The target is a DUF2279 domain-containing protein from Bacteroidota.

Target sequence: MKLFAATLLFFSLTIQAQERSSDNKKWRLTKNKVWTGGLVFLAGSAKGFNETLQFNYRIFEKTFPGANDQWFDPKKSWRNKYEGGLPDNGPKFFLSTSVLVMFTDQYHLNNFLQRSALISALVIKIGEGKKPFKHYLLDLVYYTACYQAGFSALYYPFTSRNYK

Starting antibody Fv, with heavy chain (HC) and light chain (LC) each numbered sequentially: VH: EVQLQESGAELMKPGASVKISCKATGYIFTLFLTEWIKQRPGHSLEWIGEIFAKNGETYYNEKVKGKVTFTADASSNTAYMQLSSLTSEDSAVYYCAREAYYLDYWGQGTTLTVSS VL: DIELTQSPATLSVTPGDSVSLSCRASQSIFNTLHWYQQKSHESPRLLIKYAKTLESGIPSRFSGSGSGTDFTLSINSVETEDFGVYFCQQSYSSPLTFGGGTKLDIK

Co-folded model of the target and the binder:
């Protein structure tokens, strides 16, 4: 009787301490969440713009008729990384087919921006340390919304459904 | 040795349809756009449109909308242009060309004659 | 659409003369202008890419100049094989467009 009651009291106090720790830490929009949310939005925007260039280029071109197809149209711009636009001639400039490919066209620049933004956001989040599992779930919802907002801003205005 | 070989000359009646082929050799067909160009006798070159054989994506000049259909067969390295509802205005030489920022290789041309 | 205006429409010269052909764009296309030669009963042949760069195998008597809206093809000491029609073409944006052509005739 006495040992069983002491054990139940110990588990109860342990559960209360754990619950109090969780209840005293609320999810909020911190300075780091603003910055990482902005980075995730940028990544979503870069992806949305690349989808527009890849699948809705003709609508993009009608919206921005001064845009240079050699830079913006992925069907043509992939050749910019090669001397004379021909793969057999080799790279146009040092590392233009590898680590410096982001300087050859908009498509690869957007890929670089997306990756850099996501990596930067991840580094900042790792630096924040451990959180309650509920806060990781709330972060997931927050960052999904940021990414989707960025994607939607540069993708859906150029779909045939939304273009006038 | 890059080469574009077009199908032979065509004599057609008004209202018919015709399909012109362009066989590519000496390069990776799916990495380049194939352009189609019209030239009426005594006239300049007129861009008809293009096809990207990798995914079949097409883009047509608004002036030929509804007249022309492009297809491509990546396994045979061949692009096709179909002209429908032929009229005498469709009588021309039709070129295919490889697009590499400029049109560096051209087919020999396919002469289409539409007569009543 | 980007219009290309070529002038003159016809140019009559004697072999050995030097000539200049003009192409004007309706907006700036930077250097994305290309020159083609078409001889009678032949396909066009690329001469000059990016306004100034000779295509491989083209004689050095051909040269190109210009940027933005005004472009020039020059032929130094015209040879009998040079007679034909010359077209400019822009690759800045679709639709791709060609000039009206300049016919180079023997005088």

All structures and binding outcomes here are predicted by computation rather than measured.

## Trial 1: HC L33W and LC Y92L

The HC L33W, LC Y92L variant is predicted to bind worse than the starting design, the initial reference. HC L33 originally rests against target K75 and K76, while LC Y92 lies along the target's G66–N68 loop and hydrogen-bonds to the G66 and D69 backbones. The variant cannot be placed reliably, so its contacts offer no explanation.

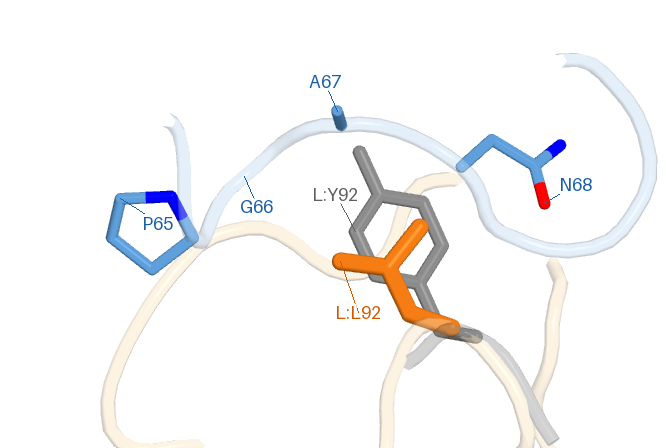
LC Y92L beside target P65–N68, with the old side chain gray, the new one orange and target residues blue. Dashes in these pictures mark polar contacts in a single prediction; the text goes by what most predictions agree on, which may be fewer bonds.

## Trial 2: LC Y92A and S94E

LC Y92A with S94E falls below the reference in predicted binding. Alanine removes the ring covering the target loop, and glutamate brings negative charge to where serine hydrogen-bonds with target E61 and D69. Either could be costly, but the modelled complex is too uncertain to tell.

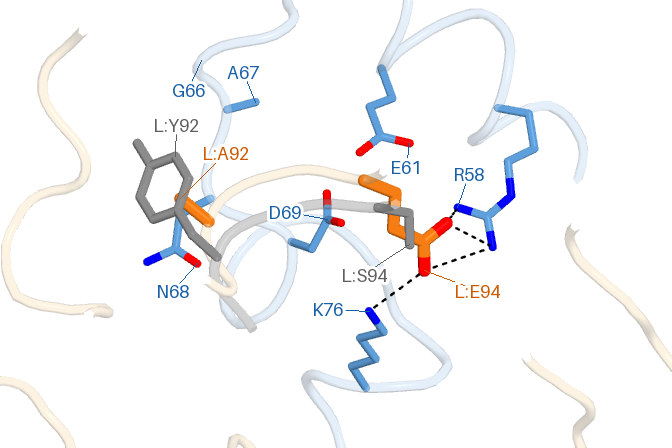
LC Y92A and S94E with target E61 and G66–D69.

## Trial 3: HC F32Y

Consider HC F32Y: predicted affinity stays about the same. Phenylalanine sits against target R79 and L86, whereas tyrosine only grazes them and P87. The added hydroxyl brings no evident benefit here, and the reference stands.

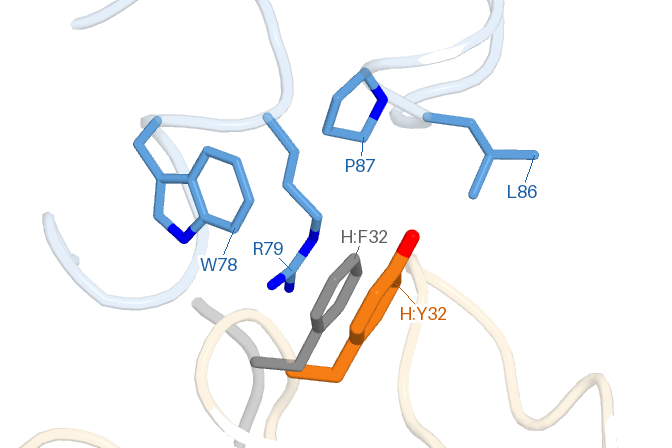
HC F32Y with target W78, R79, L86 and P87.

## Trial 4: LC Y92F and S93R

Together, LC Y92F and S93R are predicted to benefit binding. Phenylalanine gives up the hydrogen bond to target G66 but keeps the contact with G66–N68 and the backbone bond to D69. At the next position, serine hardly reaches the target, while the longer arginine lies against E61 and P65 and hydrogen-bonds to the E61 backbone.

That reach may explain the gain, although neither mutation is tested alone. Both enter the reference.

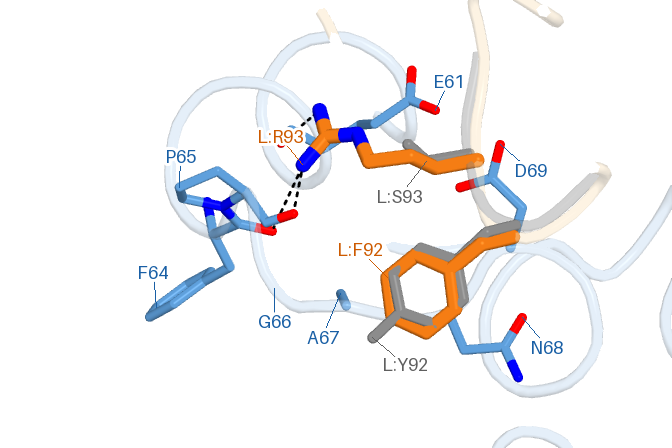
LC Y92F and S93R with target E61 and F64–D69.

## Trial 5: HC L31V and LC S91R

The HC L31V, LC S91R variant is expected to bind worse than the reference. Valine retains leucine's contact with target W78. Arginine replaces a serine that has no stable contact, touching target K76 but putting positive charge near both K76 and R79. Repulsion plausibly outweighs the extra contacts that HC F32 and Y101 make, though the shorter valine may also contribute.

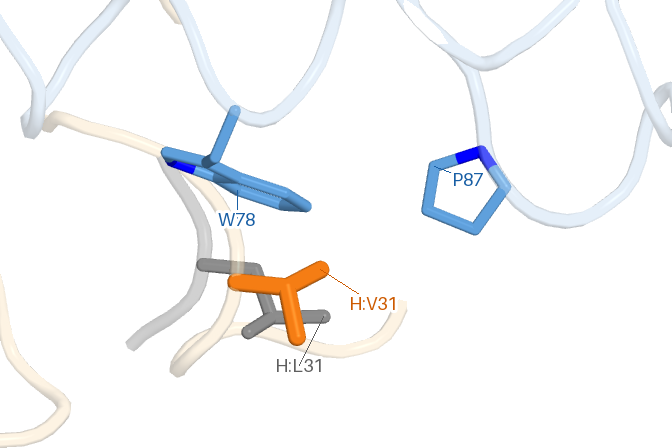
HC L31V with target W78 and P87.

## Trial 6: HC Y102F and LC S91D

HC Y102F with LC S91D ranks below the reference in modelled binding. HC position 102 loses its faint contact with target G84, while the aspartate gains a hydrogen bond to Q70. These contacts do not explain the decline. Both charges tried at LC 91 accompany a loss, but each comes with a second mutation.

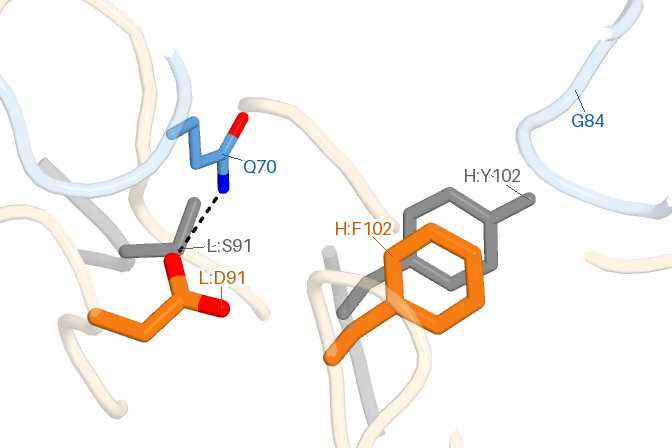
LC S91D and HC Y102F with target Q70 and G84.

## Trial 7: HC Y102E and LC S94L

With HC Y102E and LC S94L, predicted affinity drops sharply. In the reference, HC Y102 merely brushes target G84, and the LC S94 backbone hydrogen-bonds to E61 and D69. A bulkier side chain might disturb that close approach, as might the earlier glutamate, but no dependable arrangement emerges to support the idea.

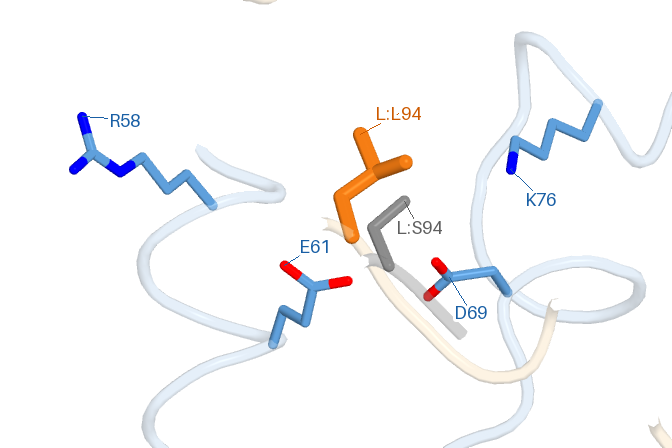
LC S94L with target R58, E61, D69 and K76.

## Trial 8: HC E57Y

HC E57Y is predicted to be detrimental to binding. Glutamate both touches target K75 and forms a salt bridge with it. Tyrosine keeps the touch without the charge pairing, and HC F52 loses its own contact with K75. A new salt bridge from LC R93 to target E61 does not compensate, which suggests that K75 is better served by an acidic partner at this position.

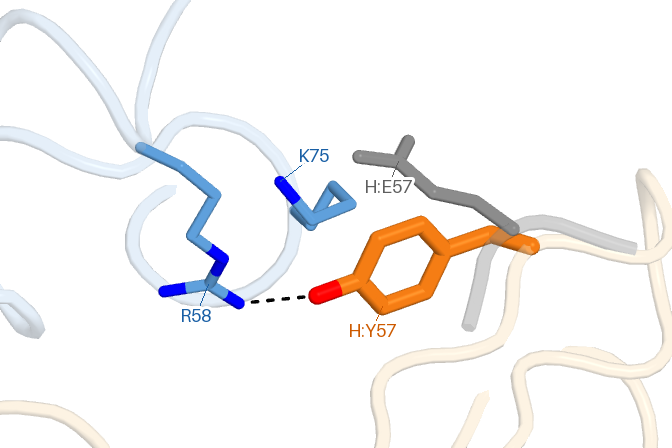
HC E57Y with target R58 and K75.

## Trial 9: HC A100S and LC L96W

The HC A100S, LC L96W variant is predicted to bind less well. HC position 100 trades a marginal contact with target R79 for equally marginal ones with G84 and L86. LC L96 skims K76, and the much larger tryptophan only skims K76 and D69. Meanwhile HC F52 again parts from K75, a possible source of the loss.

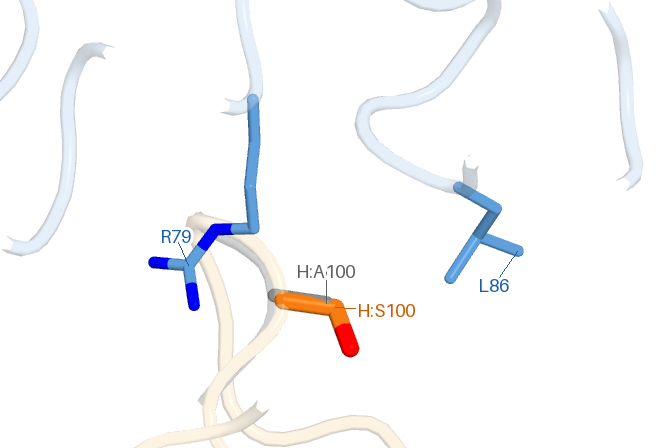
HC A100S with target R79 and L86.

## Trial 10: HC E50D

Computed binding places HC E50D about level with the reference, which is retained. Glutamate forms a salt bridge with target R58, while aspartate, one methylene shorter, scarcely reaches it. This bridge appears to matter little as long as the negative charge remains.

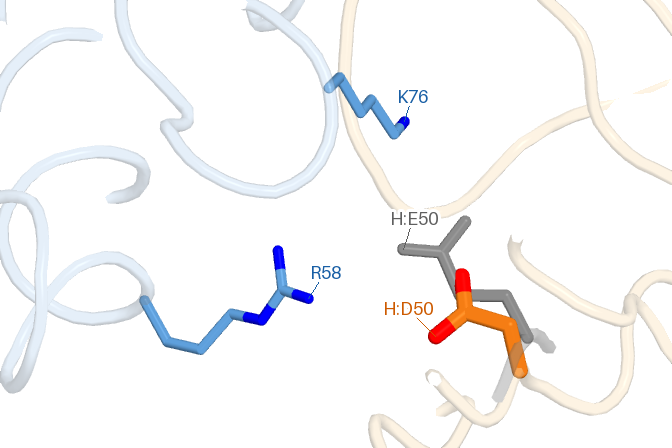
HC E50D with target R58 and K76.

## Trial 11: LC T32Q

Consider LC T32Q: predicted affinity rises. Threonine makes only glancing contact with target N68 and Q70, whereas glutamine hydrogen-bonds to both. Its longer side chain ends in an amide that can donate and accept hydrogen bonds, a natural match for these target amides. HC Y101 loses a bond to the R79 backbone, evidently an affordable cost, and the mutation joins the reference.

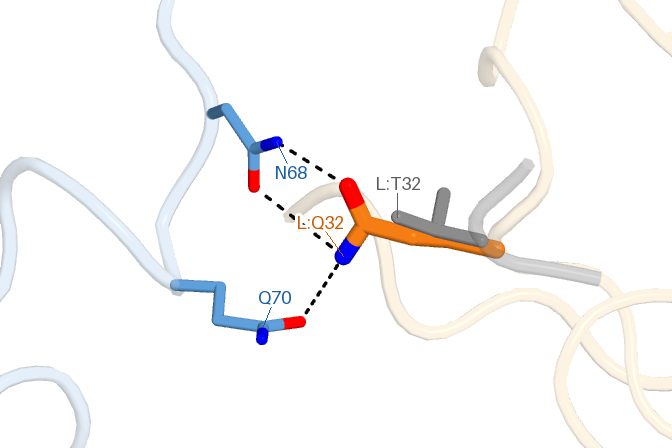
LC T32Q with target N68 and Q70.

## Trial 12: HC L31W and F32Y

HC L31W with F32Y is predicted to improve binding. Leucine contacts target W78 alone, while tryptophan spans W78 and P87 and adds a backbone hydrogen bond to R79. Tyrosine lies against R79 and L86, where the phenylalanine of this reference engages only L86.

A broad indole suits the ring surfaces of tryptophan and proline. Since F32Y alone is neutral in an earlier background, the gain probably comes from L31W or from the two cooperating. Both are carried forward.

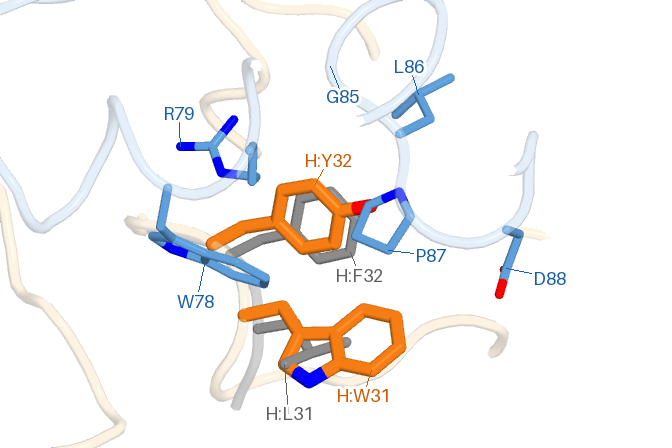
HC L31W and F32Y with target W78, R79 and G85–D88.

## Trial 13: HC F52S and LC Y50W

The HC F52S, LC Y50W variant is expected to bind far worse. Serine abandons phenylalanine's contact with target K75, and tryptophan touches Q70 without tyrosine's hydrogen bond. The HC E57 salt bridge to K75 also disappears, as do the contacts of HC Y32 with R79 and HC E99 with K76. These scattered losses suggest a loosened interface, despite a new bridge from HC E50 to K76.

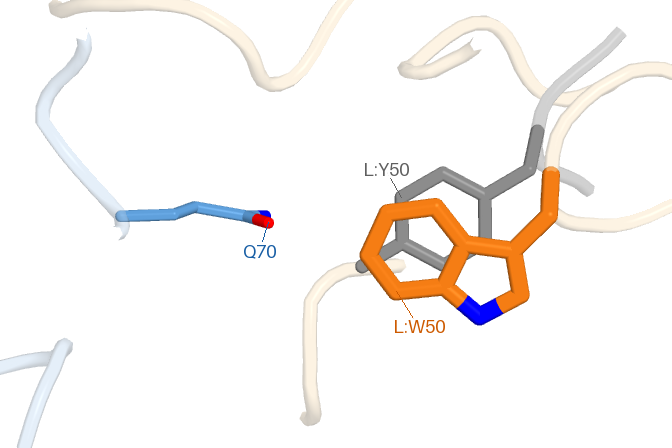
LC Y50W with target Q70.

## Trial 14: HC Y101T and LC F92L

HC Y101T with LC F92L lands far below the reference in predicted binding. HC Y101 nestles among target Q70, K76, R79 and G85, hydrogen-bonding to N80 and the K76 backbone, while LC F92 covers the G66–N68 loop. The smaller replacements probably cannot fill these spaces, but the variant's position on the target is unresolved, and their separate effects are unknown.

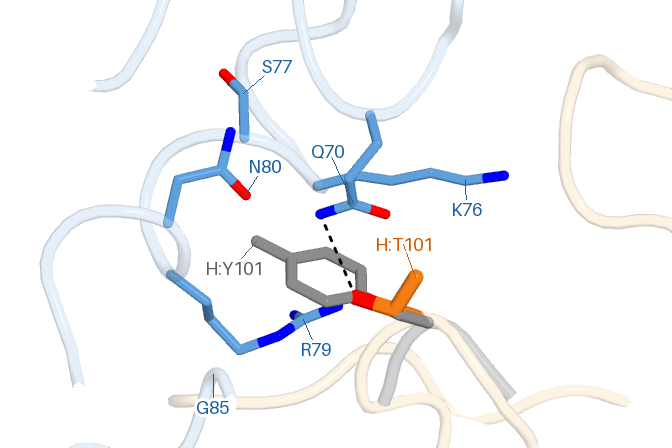
HC Y101T with target Q70, K76, R79, N80 and G85.

## Trial 15: HC L33R and LC R93K

With HC L33R and LC R93K, modelled affinity falls steeply. Arginine keeps leucine's contact with target K75 but loses K76, and brings positive charge to a lysine-rich patch. At LC 93, lysine retains the P65 backbone bond and touches D69, but lets go of E61. HC Y32 and E99 also lose contact with R79 and K76 respectively, while HC Y101 and LC Q32 make new contacts. Either mutation could drive the decline.

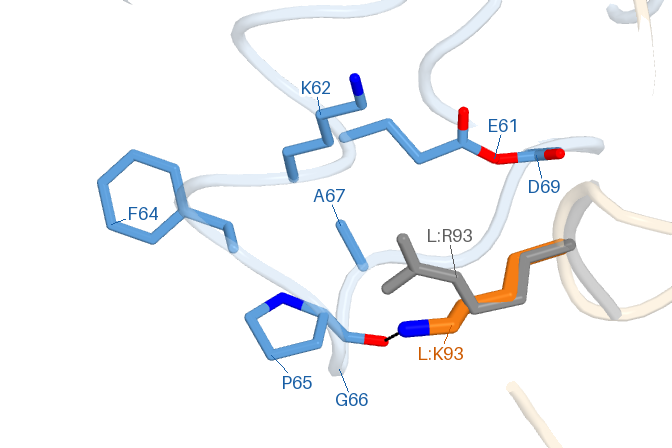
LC R93K with target E61, K62 and F64–D69.

## Trial 16: HC F52H

HC F52H is predicted to be strongly detrimental. Phenylalanine lies against target K75, but the smaller, more polar histidine makes no lasting contact. As with serine here, HC Y32 separates from R79 and HC E99 from K76. This single mutation suggests that the phenyl ring supports the lysine's hydrocarbon stem and helps seat the surrounding interface.

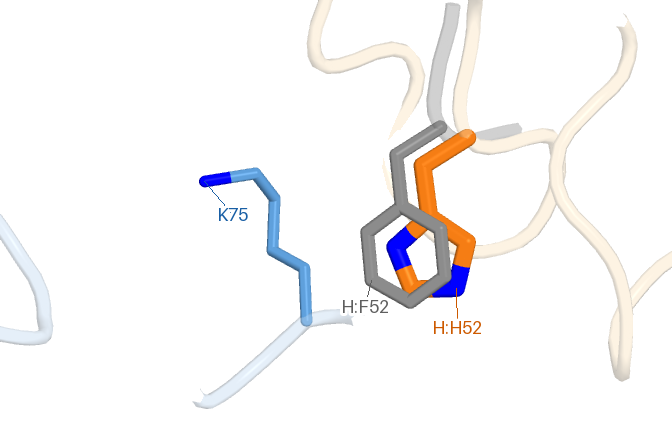
HC F52H with target K75.

## The resulting design

The best design is the reference from trial 12, carrying HC L31W and F32Y with LC T32Q, Y92F and S93R. It is predicted to bind far better than the start, with a confidently modelled interface.

Final sequence: VH: EVQLQESGAELMKPGASVKISCKATGYIFTWYLTEWIKQRPGHSLEWIGEIFAKNGETYYNEKVKGKVTFTADASSNTAYMQLSSLTSEDSAVYYCAREAYYLDYWGQGTTLTVSS VL: DIELTQSPATLSVTPGDSVSLSCRASQSIFNQLHWYQQKSHESPRLLIKYAKTLESGIPSRFSGSGSGTDFTLSINSVETEDFGVYFCQQSFRSPLTFGGGTKLDIK

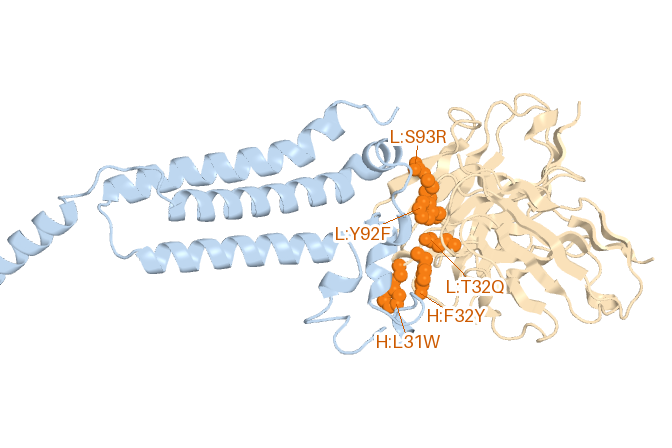
The whole final complex, with the target pale blue, the binder pale orange and side chains that differ from the start as orange spheres.

## What this target wants

Along the target's helical K75–N80 stretch, the predictions favor aromatic and nonpolar surfaces supported by acids. The clearest evidence is at K75, which prefers phenylalanine at HC 52 and glutamate at HC 57. HC L33 rests against K75 and K76, HC E99 pairs with R79, and HC Y101 combines a broad ring with hydrogen bonds. Tryptophan at HC 31, alongside tyrosine at HC 32, extends this coverage from W78 and R79 to L86 and P87. Near R58, either acid serves at HC 50.

Across target E61–Q70, the predictions favor a ring at LC 92 over the loop, arginine at LC 93 reaching E61 and P65, and glutamine at LC 32 bonding to N68 and Q70. The best design also keeps LC Y50 as a hydrogen-bond partner for Q70 and a small serine at LC 94.

The predictions argue most directly against a smaller, polar side chain at HC 52 and against replacing the acid at HC 57 with tyrosine. Paired mutations suggest, less firmly, avoiding added positive charge near K75, K76 and R79, extra bulk at LC 94, and loss of the rings at HC 101 and LC 92.